Substitutions in a minibinder for a Diplodia seriata protein

The target is a pentatricopeptide repeat-containing protein from Diplodia seriata.

Target sequence: MVAKGLQVPPHIYTSLMTHYFERHDLAAVDALWAQIEASGTVLDIVFFDRMIEQYARIHDVDRMMVFLKRMSNRGLAPGWPALQDVVVKLAEIGDWERFDQIVNDVEQGVGVARKGMRVSPDNVIHQFWKAVARKRALKPKPEPYQEIFPHAQQEKL

Starting binder sequence: SPPPANSALAEAIREILSEPDSSLARGLARDFIDMARDNGLPVDSDEQIAEAVEVFAEFFGLSDDQAAALERLMREVRS

Predicted starting complex, target first:
């Protein structure tokens, strides 16, 4: 009977996770993830993009980054909207080191932007780069080098 | 075959189907139509949908009410 070997496609897991995020039941999200991981289910880009989006929406940057890493470890690269969510959230918390690392990975086609990611001159990717440029304008600049002032000493007392 | 590995999966499905008028329940019904076809369960007639739902009800442990909700939703979203 087909039921014994029923193949559950990845988009069902995506729908179920959406259900639990909508109810704010993060314990259930964790439980469902543990079941998915134990089952050896092969997940797709859409599933991981949704998890990244959902954790970004609730401002859980740590879990957002965990799912980005899980995606990368499976040889999958996120879509442009998920990457935009990541860089926007990293900029919002001032994590410019990870922001710059993600942007560099995308430019180099490595790390999170491995072989599955393609940079194209078409308009689809310009939204990501616009978001990067906008956030870079908010990045604190290093303090300018100042000349050494030997004068300021000698007010002892 | 999947009871311990699918307990959280099956519970999530049962919770969604307990609110059958939600947009998420309708989306799940479309997913179930696709899953049926991918598993060689035709869904072109009402009788075929009922047979597919019997398979899903056994696999996911659906109550009679949940199975009826899924069957109705699958008929609605197919048309």
């Amino acid at each position: 009977m087909v039921a014994k070997g029923l193949q559950v496609p990845p988009h069902i897991y995506t729908s179920l996770m959406t259900h639990y995020f909508e109810r704010h039941d993060l314990a259930a999200v964790d439980a469902l993830w543990a079941q998915i991981e134990a089952s050896g289910t092969v997940l797709d880009i859409v599933f991981f993009d949704r998890m990244i989006e959902q954790y970004a929406r609730i401002h859980d940057v740590d879990r957002m980054m965990v799912f980005l890493k899980r995606m990368s470890n499976r040889g999958l690269a996120p879509g442009w909207p998920a990457l935009q969510d990541v860089v926007v959230k990293l900029a919002e918390i001032g994590d410019w080191e990870r922001f710059d690392q993600i942007v560099n990975d995308v430019e180099q086609g490595v790390g999170v932007a491995r072989k599955g990611m393609r940079v194209s001159p078409d308009n689809v990717i310009h939204q990501f780069w616009k978001a990067v440029a906008r956030k870079r304008a908010l990045k604190p600049k290093p303090e300018p080098y100042q000349e050494i002032f030997p004068h300021a000493q000698q007010e002892k007392l | 075959s999947p009871p311990p590995a699918n307990s959280a999966l099956a519970e999530a499905i049962r919770e969604i189907l307990s609110e059958p008028d939600s947009s998420l329940a309708r989306g799940l019904a479309r997913d179930f139509i696709d899953m049926a076809r991918d598993n060689g369960l035709p869904v072109d007639s009402d009788e075929q949908i009922a047979e597919a739902v019997e398979v899903f009800a056994e696999f996911f442990g659906l109550s009679d009410d949940q199975a009826a909700a899924l069957e109705r939703l699958m008929r609605e979203v197919r048309s």

Every structure and outcome here is computed, and none has been confirmed by experiment.

Suppose S1N+L9A is introduced into the starting binder, where S1 has no stable contact and L9 rests against target Y13 and L16. What happens to binding?

Prediction: It likely improves, and this candidate becomes the template, the design on which substitutions are made and judged. A9 gives up the packing but keeps a backbone hydrogen bond to target Q35, and binder A8 gains one to target Y20. A smaller side chain may let the first helix settle better, though L9A is not tested alone.

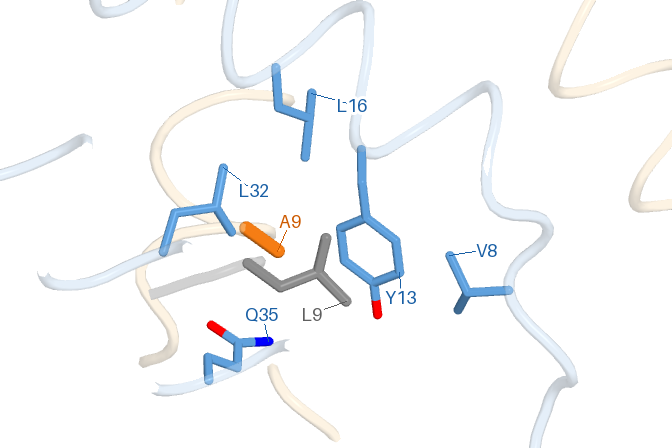
L9A with target V8, Y13, L16, L32 and Q35, the old side chain in gray, the new in orange and target residues in blue. Each close-up shows one of several predicted models, with close polar atoms joined by dashes; the description keeps to bonds found in a majority of the models.

Binder S7 only grazes target Q35, and D34 has no lasting partner. If S7T+D34R is introduced, does binding go down?

Prediction: No, it is expected to rise, and both substitutions join the template. T7 packs against and hydrogen-bonds to target Q35, while R34 lies against target H11. Threonine's extra methyl, arginine's longer reach or both could be responsible.

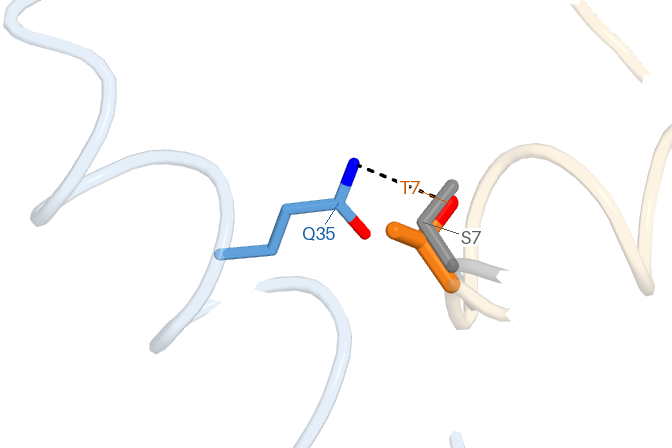
S7T beside target Q35.

Binder E15 hydrogen-bonds to target H19, and R34 leans on target H11. How would you summarise the consequence of E15F+R34Y?

Prediction: Greatly reduced binding, so the template stays. F15 lies against target H19 and R23, and Y34 still meets H11. Phenylalanine offers neither glutamate's hydrogen bond nor its charge, which may suit this polar patch poorly.

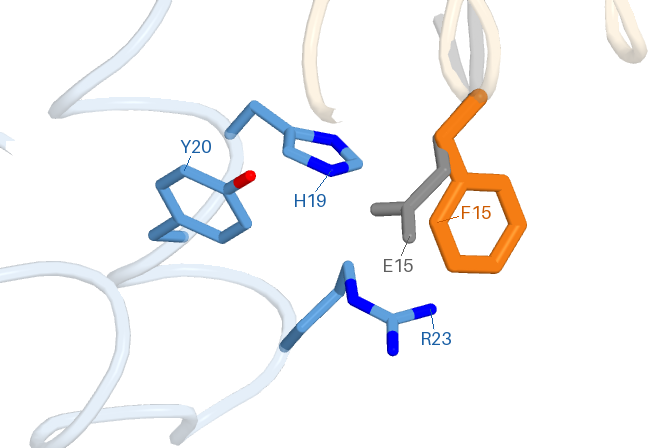
E15F with target H19, Y20 and R23.

Binder I13 contacts target L16, and V55, in the third helix, contacts target M1 and A3. What does I13N+V55W do to affinity?

Prediction: It lowers it sharply. N13 still touches target L16, W55 shifts to target V2 and L6, and binder F60 loses L6. A polar amide probably partners leucine poorly, and the bulky tryptophan may displace its neighbour.

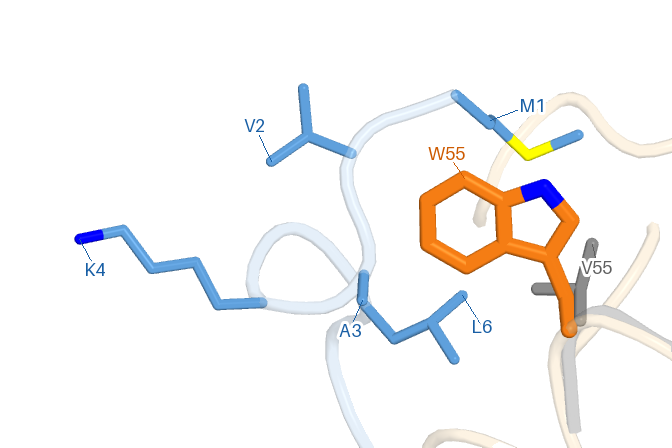
V55W with target M1, V2, A3, K4 and L6.

Suppose T7S+A9V is introduced where binder T7 and the A9 backbone both hydrogen-bond to target Q35. What happens to binding?

Prediction: It probably weakens. S7 loses its bond. V9 reaches target Y13, L16, L32 and Q35, yet binder A8 and A12 lose their backbone bonds to target Y20. As with the original leucine, extra bulk at position 9 may buy packing at the cost of how the helix sits.

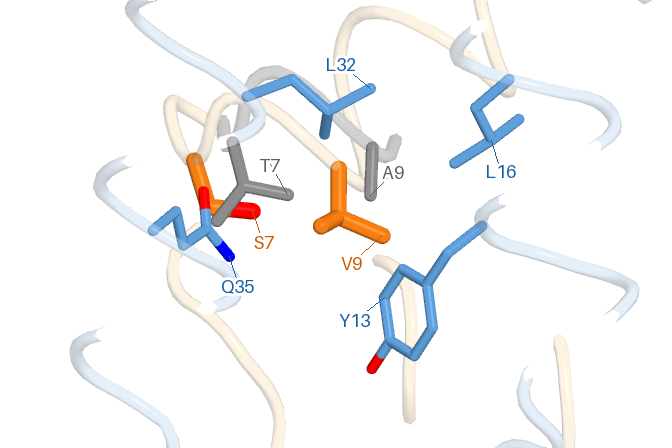
T7S+A9V with target Y13, L16, L32 and Q35.

Binder A12 nestles against target L16 and Y20, F32 against target I12, and F59 against target A3 and L6. With A12V+F32I+F59N, does binding go down?

Prediction: Yes, it drops steeply. V12 adds contact with target H19 but loses the backbone bond to Y20, I32 scarcely reaches target I12, and N59 keeps only target L6. Crowding at position 12 and the loss of two aromatic rings are both plausible causes.

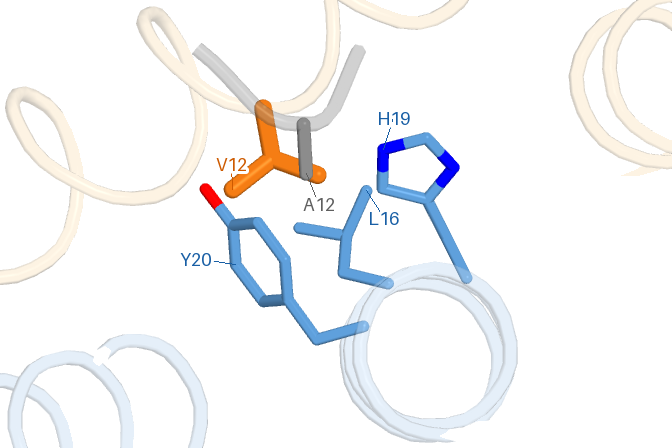
A12V with target L16, H19 and Y20.

Binder A8 sits against target A31 and L32, L24 against target T18 and H19, and M35 against target L6, V8, P9 and I12. In brief, what follows from A8P+L24V+M35W?

Prediction: Essentially unaltered binding, and the template is kept. P8 adds packing with target Q35 and W35 with target Q7, while V24 retains only target H19. Hydrogen bonds are both lost and gained, so the effects may cancel.

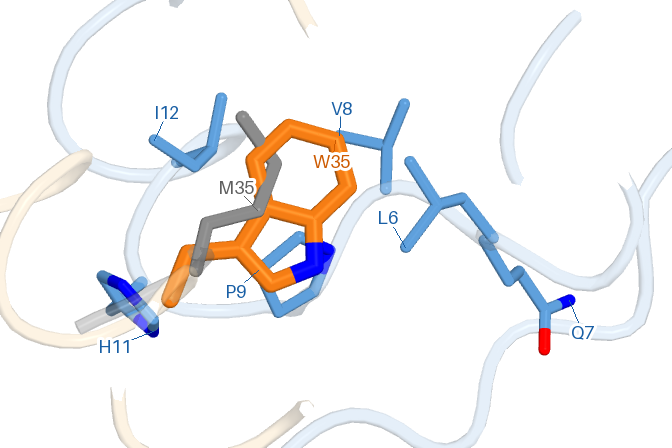
M35W with target L6, Q7, V8, P9, H11 and I12.

Binder E11 brushes target Y20, and F56 presses on target L6. What does E11K+F56H do to affinity?

Prediction: It lowers it. Both new residues keep the same partners, but binder A8 and A12 lose their bonds to target Y20, and T7 its bond to target Q35. Histidine, being more polar than phenylalanine, may be a poorer cover for a leucine.

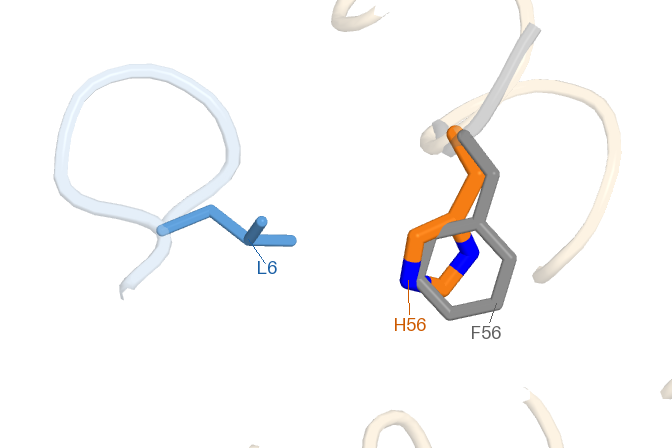
F56H beside target L6.

Binder R34 rests on target H11, D38 skims target P9 and H11, and L41 skims target M1. Suppose R34H+D38N+L41R is introduced: what happens to binding?

Prediction: It probably weakens. H34 hardly meets target H11, N38 brushes only target P9, and R41 finds no stable partner. Binder V55 and F59 also lose target A3. Giving up arginine's reach at position 34 may be part of the cost.

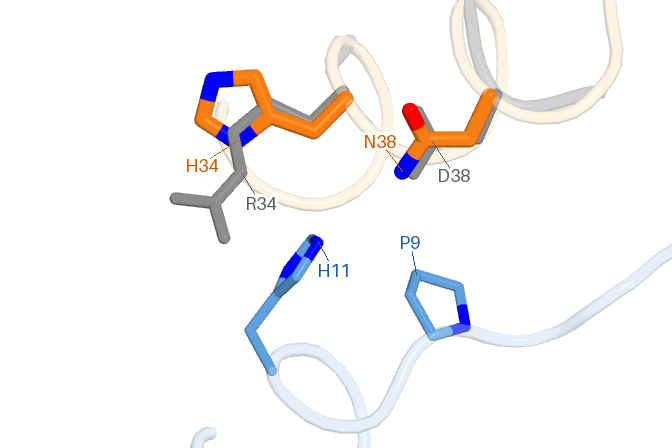
R34H+D38N with target P9 and H11.

Binder A8 touches target A31 and L32, and L24 touches target T18 and H19. If A8L+L24M goes in, does binding go down?

Prediction: No, it holds roughly steady, and the template is unchanged. L8 keeps target A31 and the backbone bonds to Y20 and Q35, and M24 keeps both partners. These positions seem tolerant, even though binder T7, A9 and A12 lose hydrogen bonds.

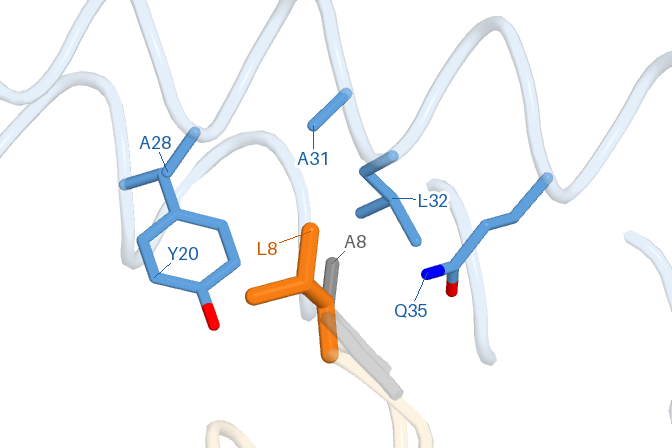
A8L with target Y20, A28, A31, L32 and Q35.

Binder E15 hydrogen-bonds to target H19, and F60 lies against target L6. How would you sum up the effect of E15M+F60L?

Prediction: Greatly reduced binding. This candidate cannot be placed reliably on the target, so its contacts offer no explanation.

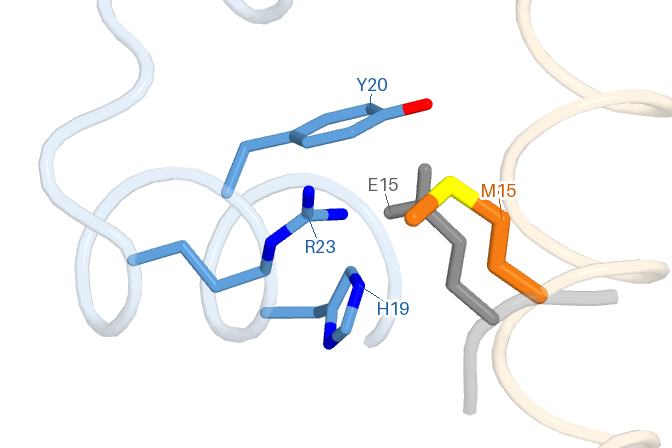
E15M with target H19, Y20 and R23.

Binder A8 meets target A31 and L32, A12 meets target L16 and Y20, and E58 just reaches target A3. What does A8V+A12L+E58V do to affinity?

Prediction: It lowers it greatly. V8 adds packing with target Q35, L12 with target L32 and V58 with target A3, but the backbone bonds from positions 8 and 12 to target Y20 disappear. Since position 8 accepts larger residues in other candidates, bulk at position 12 is the likelier cause.

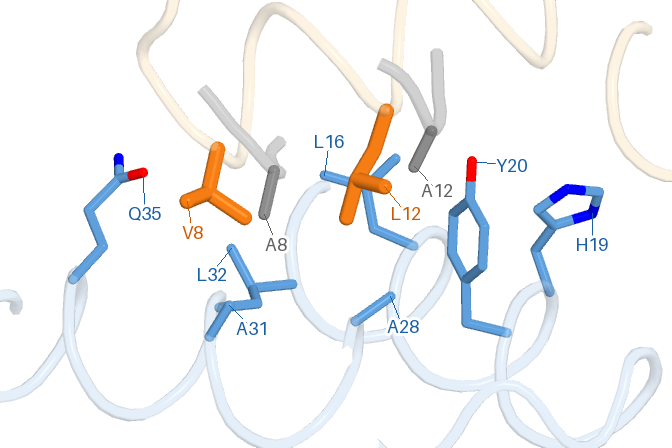
A8V+A12L with target L16, H19, Y20, A31, L32 and Q35.

Binder A12 contacts target L16 and Y20, I13 also contacts L16, and D38 grazes target P9 and H11. Suppose A12S+I13V+D38S is introduced: what happens to binding?

Prediction: It likely weakens. S12 and V13 keep their packing partners, S12 hydrogen-bonds to target Y20, and S38 grazes only target P9. However, binder T7 loses its bond to target Q35 and A8 loses target Y20 and A31, which suggests a shift at the start of the first helix.

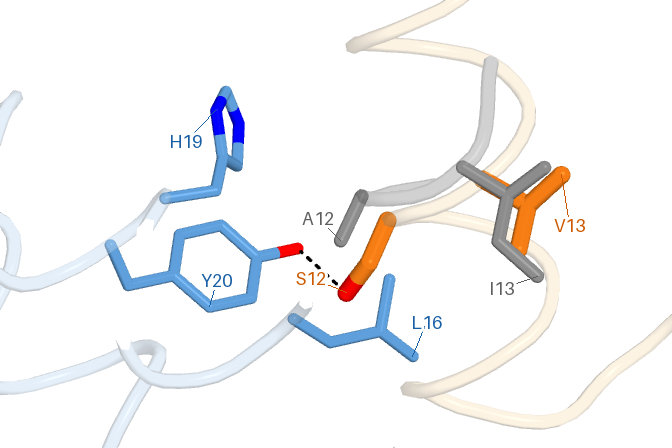
A12S+I13V with target L16, H19 and Y20.

Binder F32 covers target I12, and F59 covers target A3 and L6. With F32L+F59W, does binding go down?

Prediction: Yes, by a wide margin. L32 makes only faint contact with target I12, W59 lies on target V2 and L6, and binder F60 loses L6. Leucine may be too short and tryptophan too large, so shape seems to matter as well as hydrophobicity.

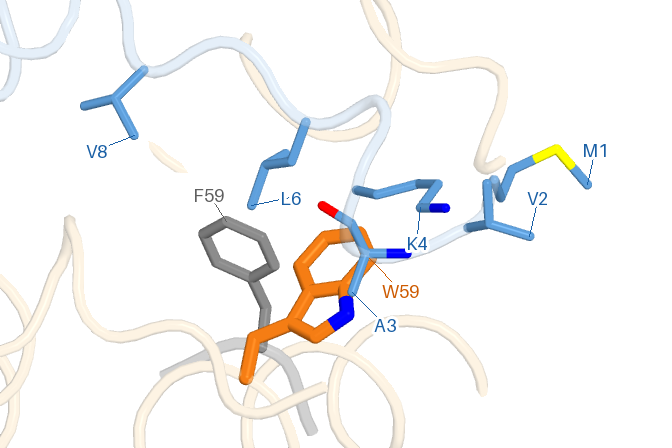
F59W with target M1, V2, A3, K4, L6 and V8.

Binder A12 fits against target L16 and Y20, and F59 against target A3 and L6. In short, what is the consequence of A12V+F59K?

Prediction: Much weaker binding. V12 again gains target H19 while the backbone bonds to Y20 vanish, and K59 keeps only target L6. The repeated pattern points to crowding by valine, but both A12V candidates also remove F59, so the causes cannot be separated.

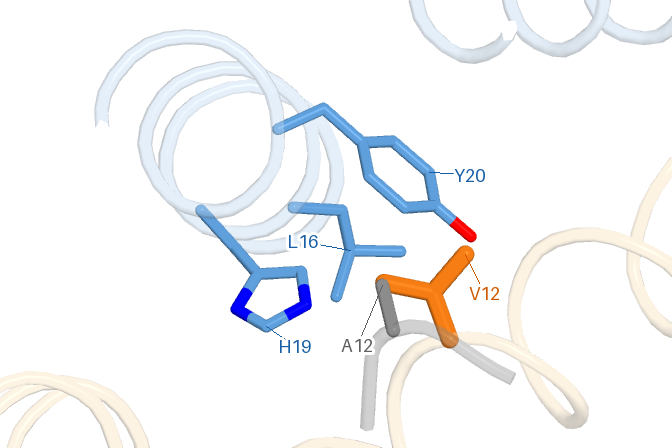
A12V beside target L16, H19 and Y20.

Binder E15 hydrogen-bonds to target H19, E19 forms a salt bridge with target R23, and D31 bonds to target S15 while touching H11 and I12. What does E15D+E19K+D31E do to affinity?

Prediction: It lowers it sharply. D15 takes over the bridge to target R23, K19 has no stable partner, and E31 bonds to target H11 instead of S15. The acids' lengths probably determine their partners, and lysine may be repelled by the arginine.

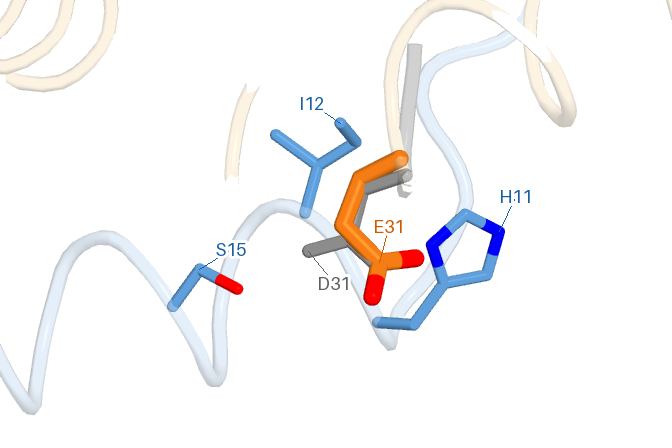
D31E with target H11, I12 and S15.

Suppose I16L+L24F is introduced where binder I16 touches target H19 and L24 touches target T18 and H19. What happens to binding?

Prediction: It probably weakens. Both keep their partners and F24 extends to target E22, but binder T7 and A8 lose their respective bonds to target Q35 and Y20. The new shapes may nudge the first helix out of position.

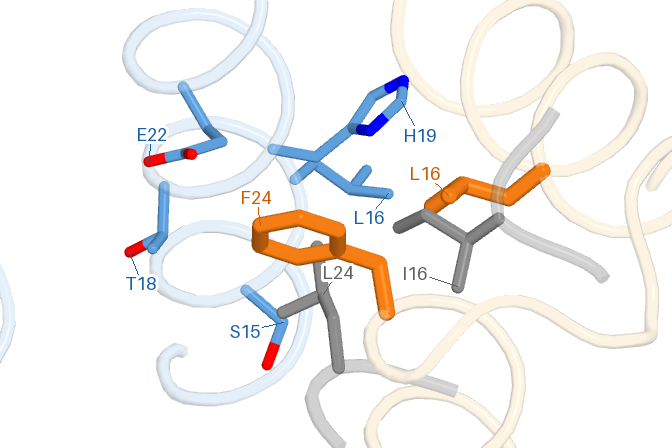
I16L+L24F with target S15, L16, T18, H19 and E22.

Binder P2 and G27 have no stable contacts, while A8 touches target A31 and L32 and bonds through its backbone to Y20 and Q35. If P2N+A8P+G27Q is introduced, does binding go down?

Prediction: No, it goes up, and this candidate becomes the template. P8 trades the bond to target Q35 for packing and keeps its other contacts. Q27 brushes target S15, which binder L24 now also contacts, and N2 stays free. Proline may steady the start of the helix, but an earlier candidate with A8P shows no gain, so it cannot take sole credit.

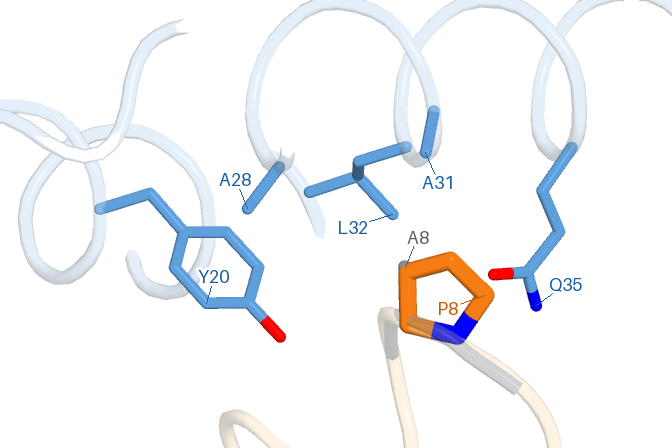
A8P with target Y20, A28, A31, L32 and Q35.

The best design overall carries S1N+P2N+S7T+A8P+L9A+G27Q+D34R. It is predicted to bind far better than the starting binder, and its interface is modelled with confidence.

Final sequence: NNPPANTPAAEAIREILSEPDSSLARQLARDFIRMARDNGLPVDSDEQIAEAVEVFAEFFGLSDDQAAALERLMREVRS

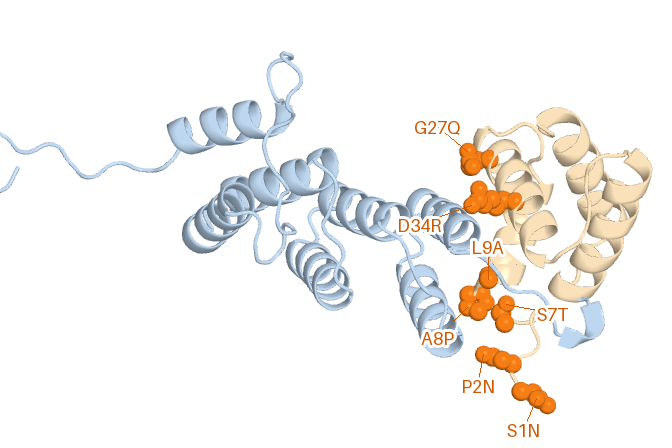
The whole final complex, with the target pale blue, the binder pale orange and side chains that differ from the start as orange spheres.

For this target, the predictions favor a first helix that sits close against target L16, Y20 and Q35. On the binder, that means threonine at 7, alanines at 9 and 12 and isoleucine at 13, with proline a good fit at 8. They also favor glutamates at 15 and 19 facing target H19 and R23, isoleucine at 16 against H19, and aspartate at 31 bonding to target S15. Hydrophobic cover for target L6, V8 and I12 comes from binder F32, M35, V55, F56, F59 and F60, while binder N39 holds the backbone of target Q7.

Binder positions 8 and 24 appear to allow some variety. The predictions disfavor added bulk at 9 and 12, tryptophan at 55 or 59, replacing the interface phenylalanines, and changing the length or charge of the interface acids. Because every candidate combines substitutions, each of these preferences is an inference. Across the candidates, extra packing is not predicted to help when it comes at the cost of the backbone hydrogen bonds to target Y20.